# Mutational analysis of a minibinder against a RimI-like acetylase

The starting design is a 90-residue minibinder that lays two helices against a largely helical patch of the ribosomal protein S18 acetylase RimI-like enzyme from Thermoactinomycetaceae. Every structure and every effect on binding described here is predicted by computation, not measured.

Target sequence: MERLFESPNFIFDRLNEQTWVHFIEVQRSNHYYWSFFNDDAQFNTHRFLRTWREYGSVMIGITRKSDGFRIGMIDTIPTHPKYGVPHISLLTIHARYHGHGYGQKVLYLFINYMEWKRVGIHVLAINTPAMKFWKQQGFQTISSEYVKTCKGMQELIHMEKEF

Starting design: MLTYEEIISLLAAVVPENLDELGMTDEDWDLLDSVIYAYFDIEKDGSSKNKKKFNSLFARFVDRLKDRLPKEALKILREFIAEQLKKDEQ

The two are predicted to dock like this:
């Protein structure tokens, strides 16, 4: 792992081919999110690695300093091929620690470190908790499109925020 | 000799680097997942039982992919297996 930066309570490491495996449980714990993409609501390792390779994602693993717990992951596309601004394609907190404000805290720390001035995300309209989270962070809807999911055609919302 | 952490990291690197060349089936992906979670069991509890479980799954995965893995990686993975099988006899 390559150390990206630290805060008082968290370590942010850039993940690579040798280290992604240590954070897979963060993704696997999030059955609700994967219910939108897989019939069995399970994380799919092959699909995840294919996406990482195909889009040139930069993955960040987040470790809590107090106990060394691998608390989260951020998957990013620093230069989105369509929009030309950085995107956070996935922000995941281990399901055991949902509801504790970690999502907001790690997002703020990461964006400040990267000094990103405008950031995009995509979220399914039916993912109500994620829609609420991004709206609470001040993201605004730019556009939408319908995409095929395991739950049929669903609206995918493109949101952005200036920091 | 490589640790369990180092061997799982090596295996984990080989897969994305050779994703198309490995031609992994759904069964191969399921077995890889089993190997990864057997490693997490060792990380939680390094008992002989958990190590034997990992060693068995790991050896099976490497054997299934032996003709598709890069030669250099295969050598290292097999040397680890051979060393662990010696320890299992004790």
């Amino acid at each position: 792992m390559e150390r990206l930066f630290e805060s008082p309570n968290f370590i942010f490491d850039r993940l690579n081919e040798q280290t992604w495996v240590h954070f897979i449980e963060v993704q696997r714990s999030n059955h609700y999110y994967w219910s939108f993409f897989n019939d069995d609501a399970q994380f799919n390792t092959h699909r995840f690695l294919r996406t990482w390779r195909e889009y040139g994602s930069v993955m960040i693993g987040i470790t809590r300093k107090s106990d060394g717990f691998r608390i989260g992951m951020i998957d990013t596309i620093p230069t989105h091929p369509k929009y030309g601004v950085p995107h956070i394609s996935l922000l995941t907190i281990h399901a055991r620690y949902h509801g504790h404000g970690y999502g907001q805290k790690v997002l703020y720390l990461f964006i400040n470190y990267m000094e990103w001035k405008r950031v995009g995300i995509h979220v399914l309209a039916i993912n109500t908790p994620a829609m609420k989270f991004w709206k609470q962070q001040g993201f605004q809807t730019i556009s939408s499109e319908y995409v095929k999911t395991c739950k049929g055609m669903q609206e995918l919302i493109h949101m952005e925020k200036e920091f | 000799m490589l640790t369990y952490e180092e061997i799982i990291s090596l295996l984990a690197a080989v897969v994305p680097e050779n994703l198309d060349e490995l031609g992994m089936t759904d069964e191969d992906w399921d077995l890889l997942d089993s190997v990864i979670y057997a490693y997490f069991d060792i990380e939680k509890d390094g008992s002989s039982k958990n190590k034997k479980k990992f060693n068995s799954l790991f050896a099976r995965f490497v054997d299934r992919l032996k003709d598709r893995l890069p030669k250099e990686a295969l050598k290292i993975l097999r040397e680890f297996i051979a060393e662990q099988l010696k320890k299992d006899e004790q």

On the binder's first helix, E5 and S9 meet target H22, while the backbones of A12 and A13 hydrogen-bond to target W20 and E17, respectively. Farther along, binder L19 rests on target R50, and binder D20 forms salt bridges with target R50 and R53. The second helix sets W29 against target T45, H46 and L49, and I36 and F40 against the surface formed by target V21, H22 and I24. Binder E43 pairs with target R70.

Each variant is made from, and compared with, the best design so far, called the template.

## 1. E5S and A12M

Together, E5S and A12M are predicted to impair binding. In the template, binder E5 lies against target H22, and binder A12 fits against target W20 and V21. The variant cannot be placed reliably on the target, so its contacts are unknown. Methionine may be too long for the alanine's space, although the serine could also contribute. The starting design remains the template.

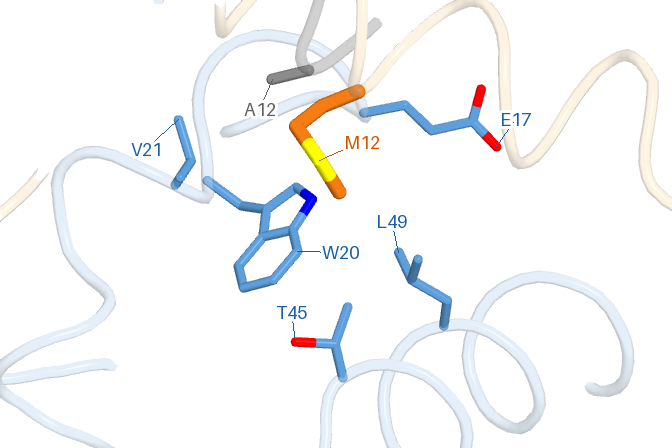
A12M near target W20 and V21, with the old side chain in gray, the new one in orange and target residues in blue. Here and below, any dashes link polar atoms that lie close in one sampled model; a bond that most other predictions lack is treated as absent in the text.

## 2. A12G and L19M

With A12G and L19M, predicted affinity is essentially unchanged. Glycine keeps the backbone hydrogen bond to target W20 but gives up alanine's packing on target W20 and V21. Methionine contacts target L49 and R53 in place of R50, and binder D20 loses its salt bridge to that arginine. The effects may be small or may cancel, and neither mutation is kept.

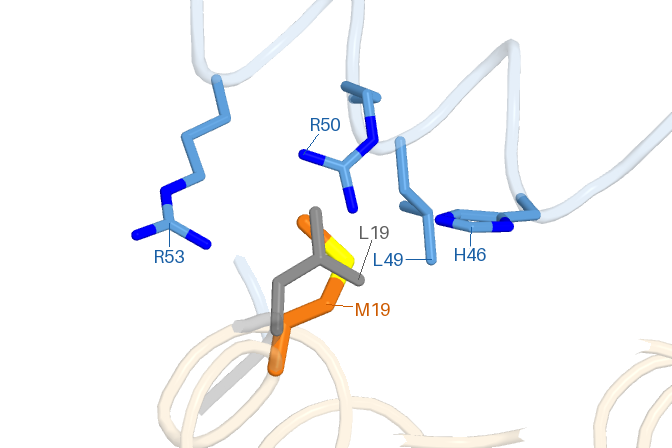
L19M beside target H46, L49, R50 and R53.

## 3. E17N and L19M

The variant carrying E17N and L19M is a better predicted binder. Binder E17 sits close to the like-charged target E17, whereas the neutral asparagine only grazes it. Methionine extends the leucine's contact with target R50 to H46 and L49, while binder P16 loses its packing on target E17. Relief of repulsion and broader packing are both plausible causes. This variant becomes the template.

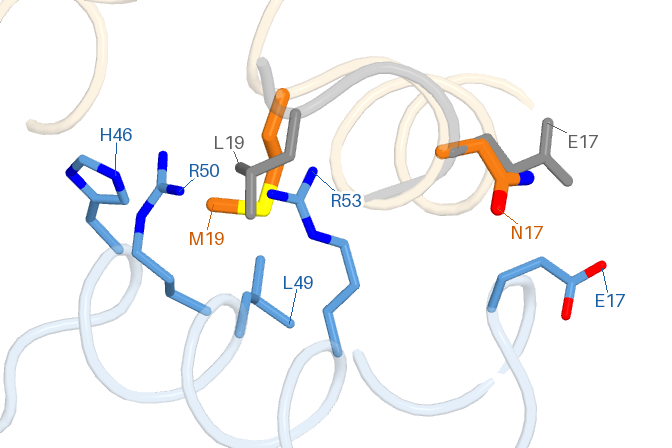
L19M and E17N with target E17, H46, L49, R50 and R53.

## 4. A12V and V15L

Introducing A12V and V15L makes the modelled interaction much weaker. Both enlarge side chains on the first helix, one nestled against target W20 and V21, the other just reaching target L49. No dependable binding geometry emerges. Crowding by the branched valine would fit the earlier results with methionine and glycine at binder position 12, but the leucine cannot be excluded. Both mutations are dropped.

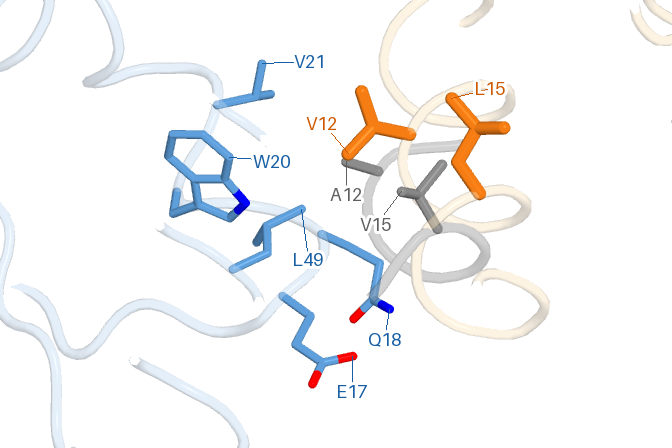
A12V and V15L near target W20, V21 and L49.

## 5. N17Y and E43D

Predicted affinity is lower with N17Y and E43D. In the template, binder N17 hardly meets target E17, and binder E43 forms a salt bridge with target R70. Aspartate keeps the charge but may be too short for that pairing, while tyrosine adds bulk beside a target loop. The variant's placement is too uncertain to test either explanation, and the template stands.

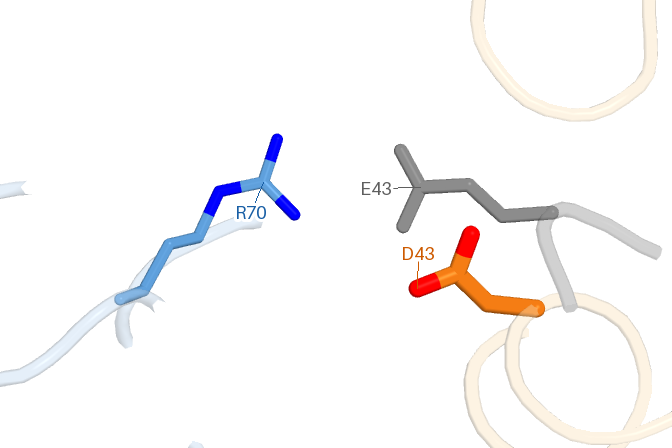
E43D next to target R70.

## 6. E5R and V15T

E5R and V15T leave the modelled interaction about as strong as before. Arginine packs against target H22, which the glutamate only brushes in this template, but also brings positive charge near target R70. Threonine, like valine, has marginal contact with target L49, and binder P16 and N17 settle against target E17. Added packing may offset the repulsion. Neither mutation is carried forward.

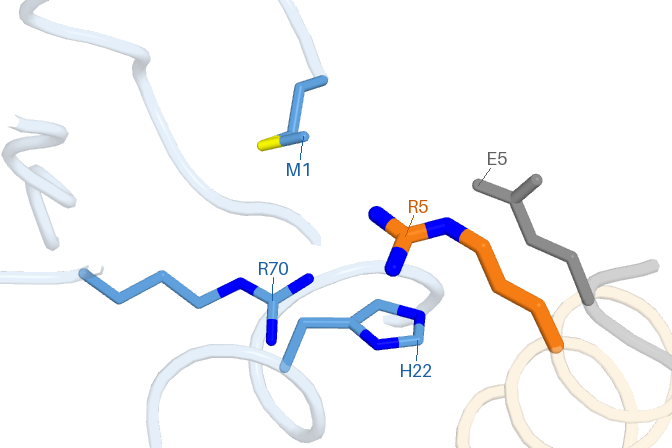
E5R with target M1, H22 and R70.

## 7. S9E and F40Y

The pair S9E and F40Y is predicted to improve binding greatly. Binder S9 hydrogen-bonds to the backbone of target Q18; the longer glutamate still lies against Q18 but reaches target H22, packing on it and forming a hydrogen bond. On the second helix, tyrosine exchanges phenylalanine's packing on target H22 and I24 for a hydrogen bond to the backbone of target V21. Binder I36 also gains contact with target W20. Either new polar contact could underlie the gain, and both mutations enter the template.

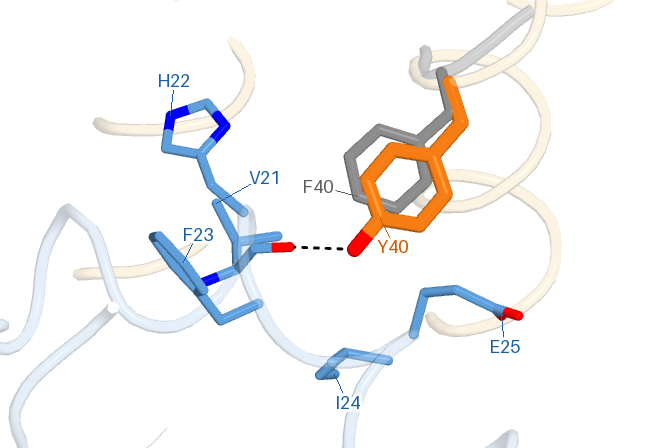
F40Y beside target V21, H22 and I24.

## 8. E5K and P16F

With E5K and P16F, predicted affinity is much higher. Lysine rests on target H22 as the glutamate does. Binder P16 only skims the target, whereas phenylalanine packs against target E17, L49, W52 and R53. Binder Y40 also picks up contact with target H22.

An aromatic ring suits a surface of leucine, tryptophan and the aliphatic parts of charged side chains, and replacing proline may also relax the helix. The contacts therefore point to P16F, although it is not tested alone. Both mutations are kept.

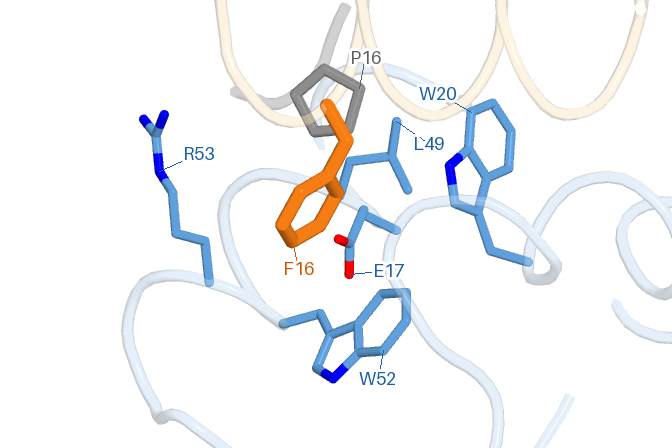
P16F among target E17, W20, L49, W52 and R53.

## 9. K5M and I8Q

K5M and I8Q make no appreciable difference to predicted binding. Methionine retains little of the lysine's contact with target H22, and glutamine takes over the isoleucine's packing on target V21. Binder E9 loses its packing on target H22, while the backbone of binder F16 gains a hydrogen bond to target R53. Both mutated positions appear fairly tolerant, and the template is unchanged.

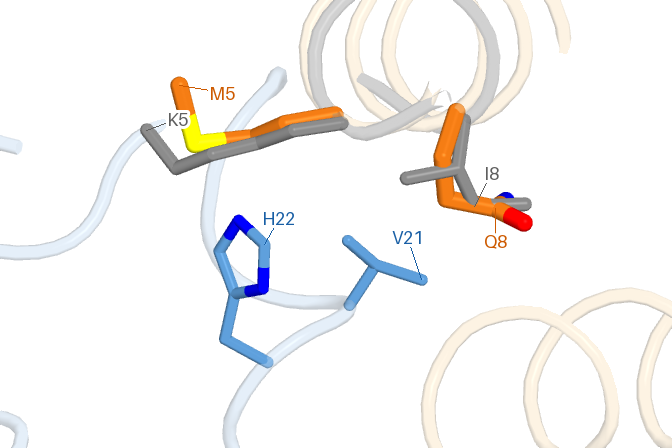
I8Q and K5M near target V21 and H22.

## 10. E9K and I36K

Combining E9K with I36K gives a much poorer predicted binder. Binder K9 keeps contact with target Q18 but loses both the packing and the hydrogen bond with target H22. Binder K36 still touches target V21, but leaves W20 and brings its charge close to target R28. Binder K5, I8 and A13 also lose contacts, and gains at V15 and F16 apparently do not compensate. Both the lost hydrogen bond and a charge at a hydrophobic site could be costly. The variant is set aside.

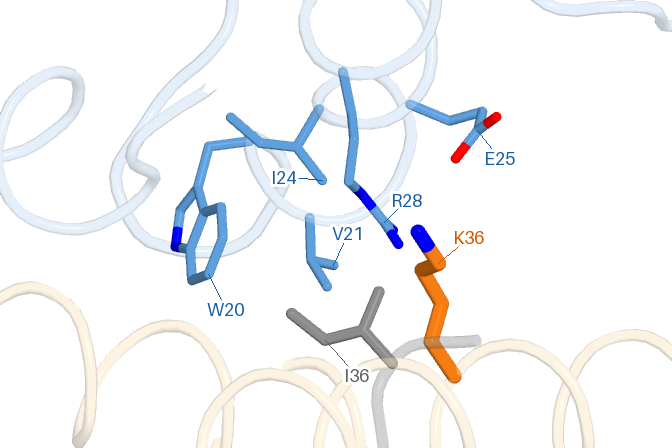
I36K with target W20, V21 and R28.

## 11. D20L and Y40F

Predicted affinity holds roughly steady with D20L and Y40F. Leucine gives up the salt bridges to target R50 and R53. Phenylalanine loses the hydrogen bond to the backbone of target V21 but keeps contact with target H22 and, along with binder I36, gains packing on target I24. Unless the effects cancel, these polar contacts are dispensable, which suggests a substantial role for S9E in variant 7. The template retains D20 and Y40.

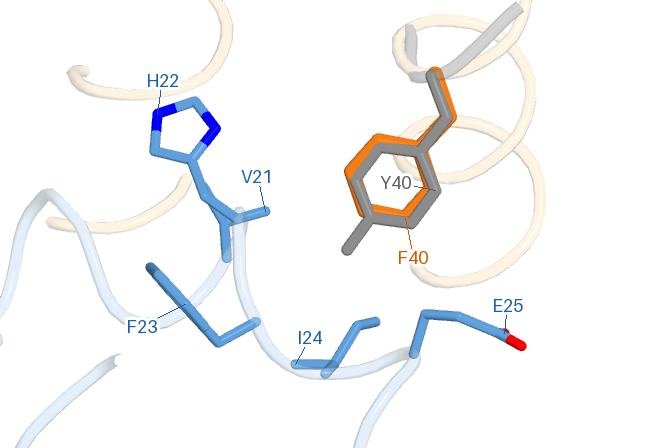
Y40F beside target V21, H22 and I24.

## 12. F16V and L32W

The modelled interaction weakens sharply with F16V and L32W. Valine contacts target E17, W20 and L49 but no longer reaches W52 or R53. Tryptophan packs on target W20, which binder L32 scarcely meets, and binder A12 loses its hydrogen bond to that residue. Binder I8 and A12 also lose packing on target V21 and Q18, respectively. Removing the phenyl ring, disturbing the fit around target W20, or both may be responsible. Neither mutation is adopted.

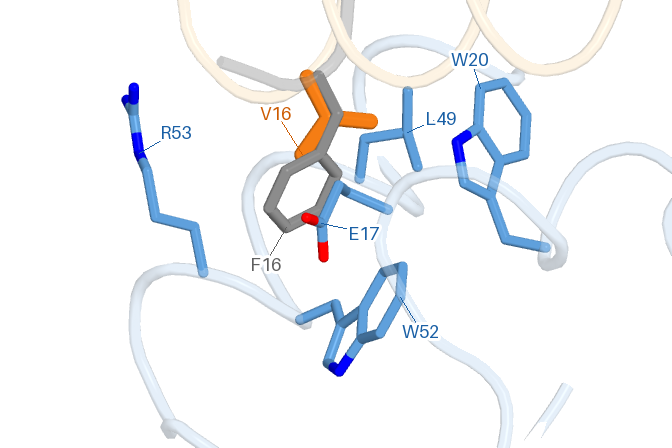
F16V among target E17, W20, L49, W52 and R53.

## 13. E9H and E43Y

E9H with E43Y is predicted to impair binding. Histidine reproduces the glutamate's contacts with target Q18 and H22, though without its negative charge. Tyrosine replaces the salt bridge to target R70 with a hydrogen bond to the backbone of target G68. Among other shifts, binder Y40 loses its hydrogen bond to target V21. The missing salt bridge is a plausible cause, but is not isolated. The template stays as it is.

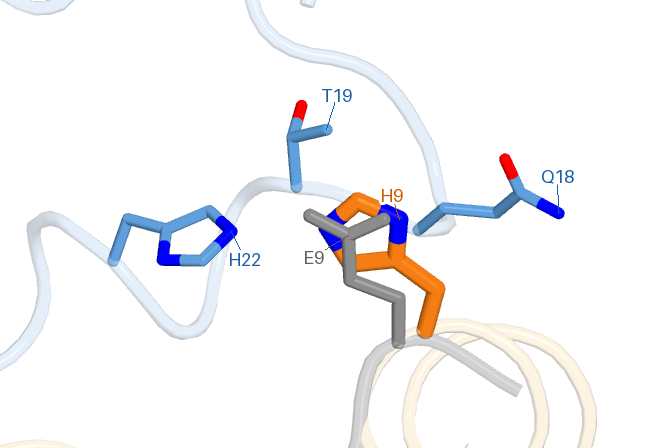
E9H near target Q18, T19 and H22.

## 14. D20Q and D33E

The variant with D20Q and D33E is about as good a predicted binder as the template. Glutamine makes no lasting target contact, again suggesting that the salt bridges of binder D20 contribute little. Glutamate at binder position 33 preserves the salt bridge to target R28 and the hydrogen bond to target T45, although binder Y37 loses its hydrogen bond to target R28. The mutations are not retained.

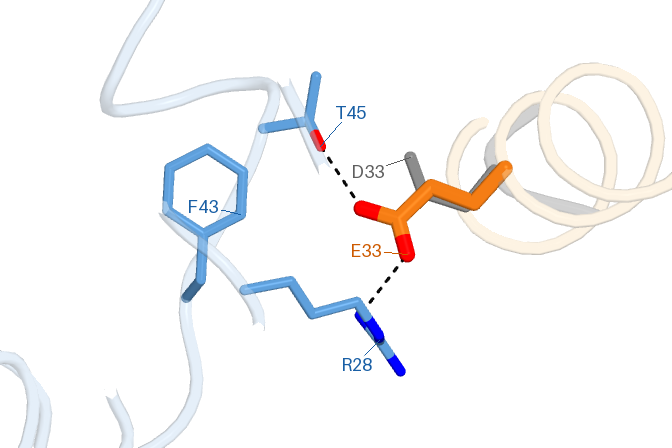
D33E with target R28, F43 and T45.

## 15. A12Y and E43L

Predicted affinity is far lower with A12Y and E43L. Tyrosine puts a large ring where alanine fits against target Q18, W20 and V21, and leucine cannot form the glutamate's salt bridge with target R70. Both changes echo earlier losses, but without a reliable model of the complex these explanations remain inferences. The template is kept.

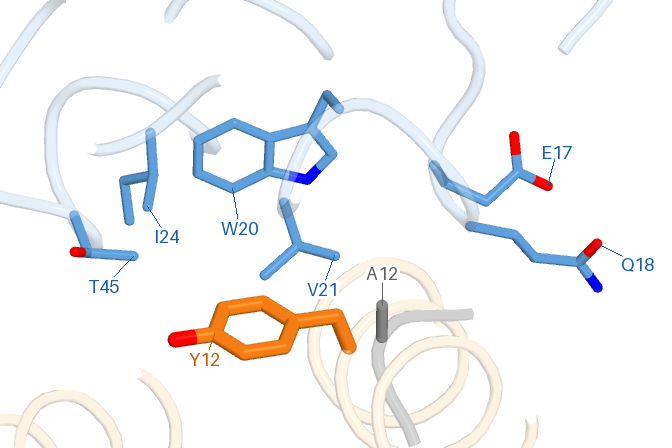
A12Y near target Q18, W20 and V21.

## The final design and what the target favors

The best design is variant 8, which carries E5K, S9E, P16F, E17N, L19M and F40Y. It is a far better predicted binder than the starting design, and its interface is modelled with confidence.

Final design: MLTYKEIIELLAAVVFNNMDELGMTDEDWDLLDSVIYAYYDIEKDGSSKNKKKFNSLFARFVDRLKDRLPKEALKILREFIAEQLKKDEQ

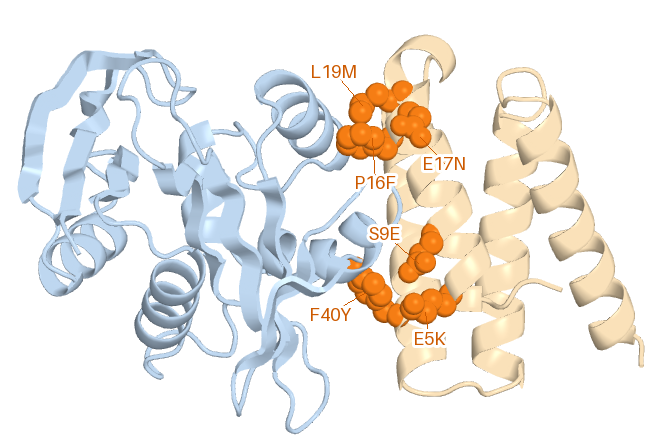
The final complex, with the target in pale blue, the binder in pale orange and side chains that differ from the start as orange spheres.

On the binder's first helix, the predictions favor glutamate at position 9 to engage target H22, a very small residue at 12 against target W20 and V21, and phenylalanine at 16 to reach target L49, W52 and R53. Neutral asparagine at 17, near target E17, is favored together with methionine at 19.

On the second helix, they favor a hydrophobic residue at 36, either phenylalanine or tyrosine at 40, and glutamate at 43 opposite target R70. Binder A13, W29, Y37 and Y39 also form part of the interface but are never varied. Binder positions 5, 8 and 20 appear more permissive, and 33 accepts either acidic residue.

Because all mutations come in pairs, these assignments are inferences. With that reservation, the predictions argue against enlarging binder position 12, shrinking 16 while adding bulk at 32, placing lysines at 9 and 36, or replacing the glutamate at 43.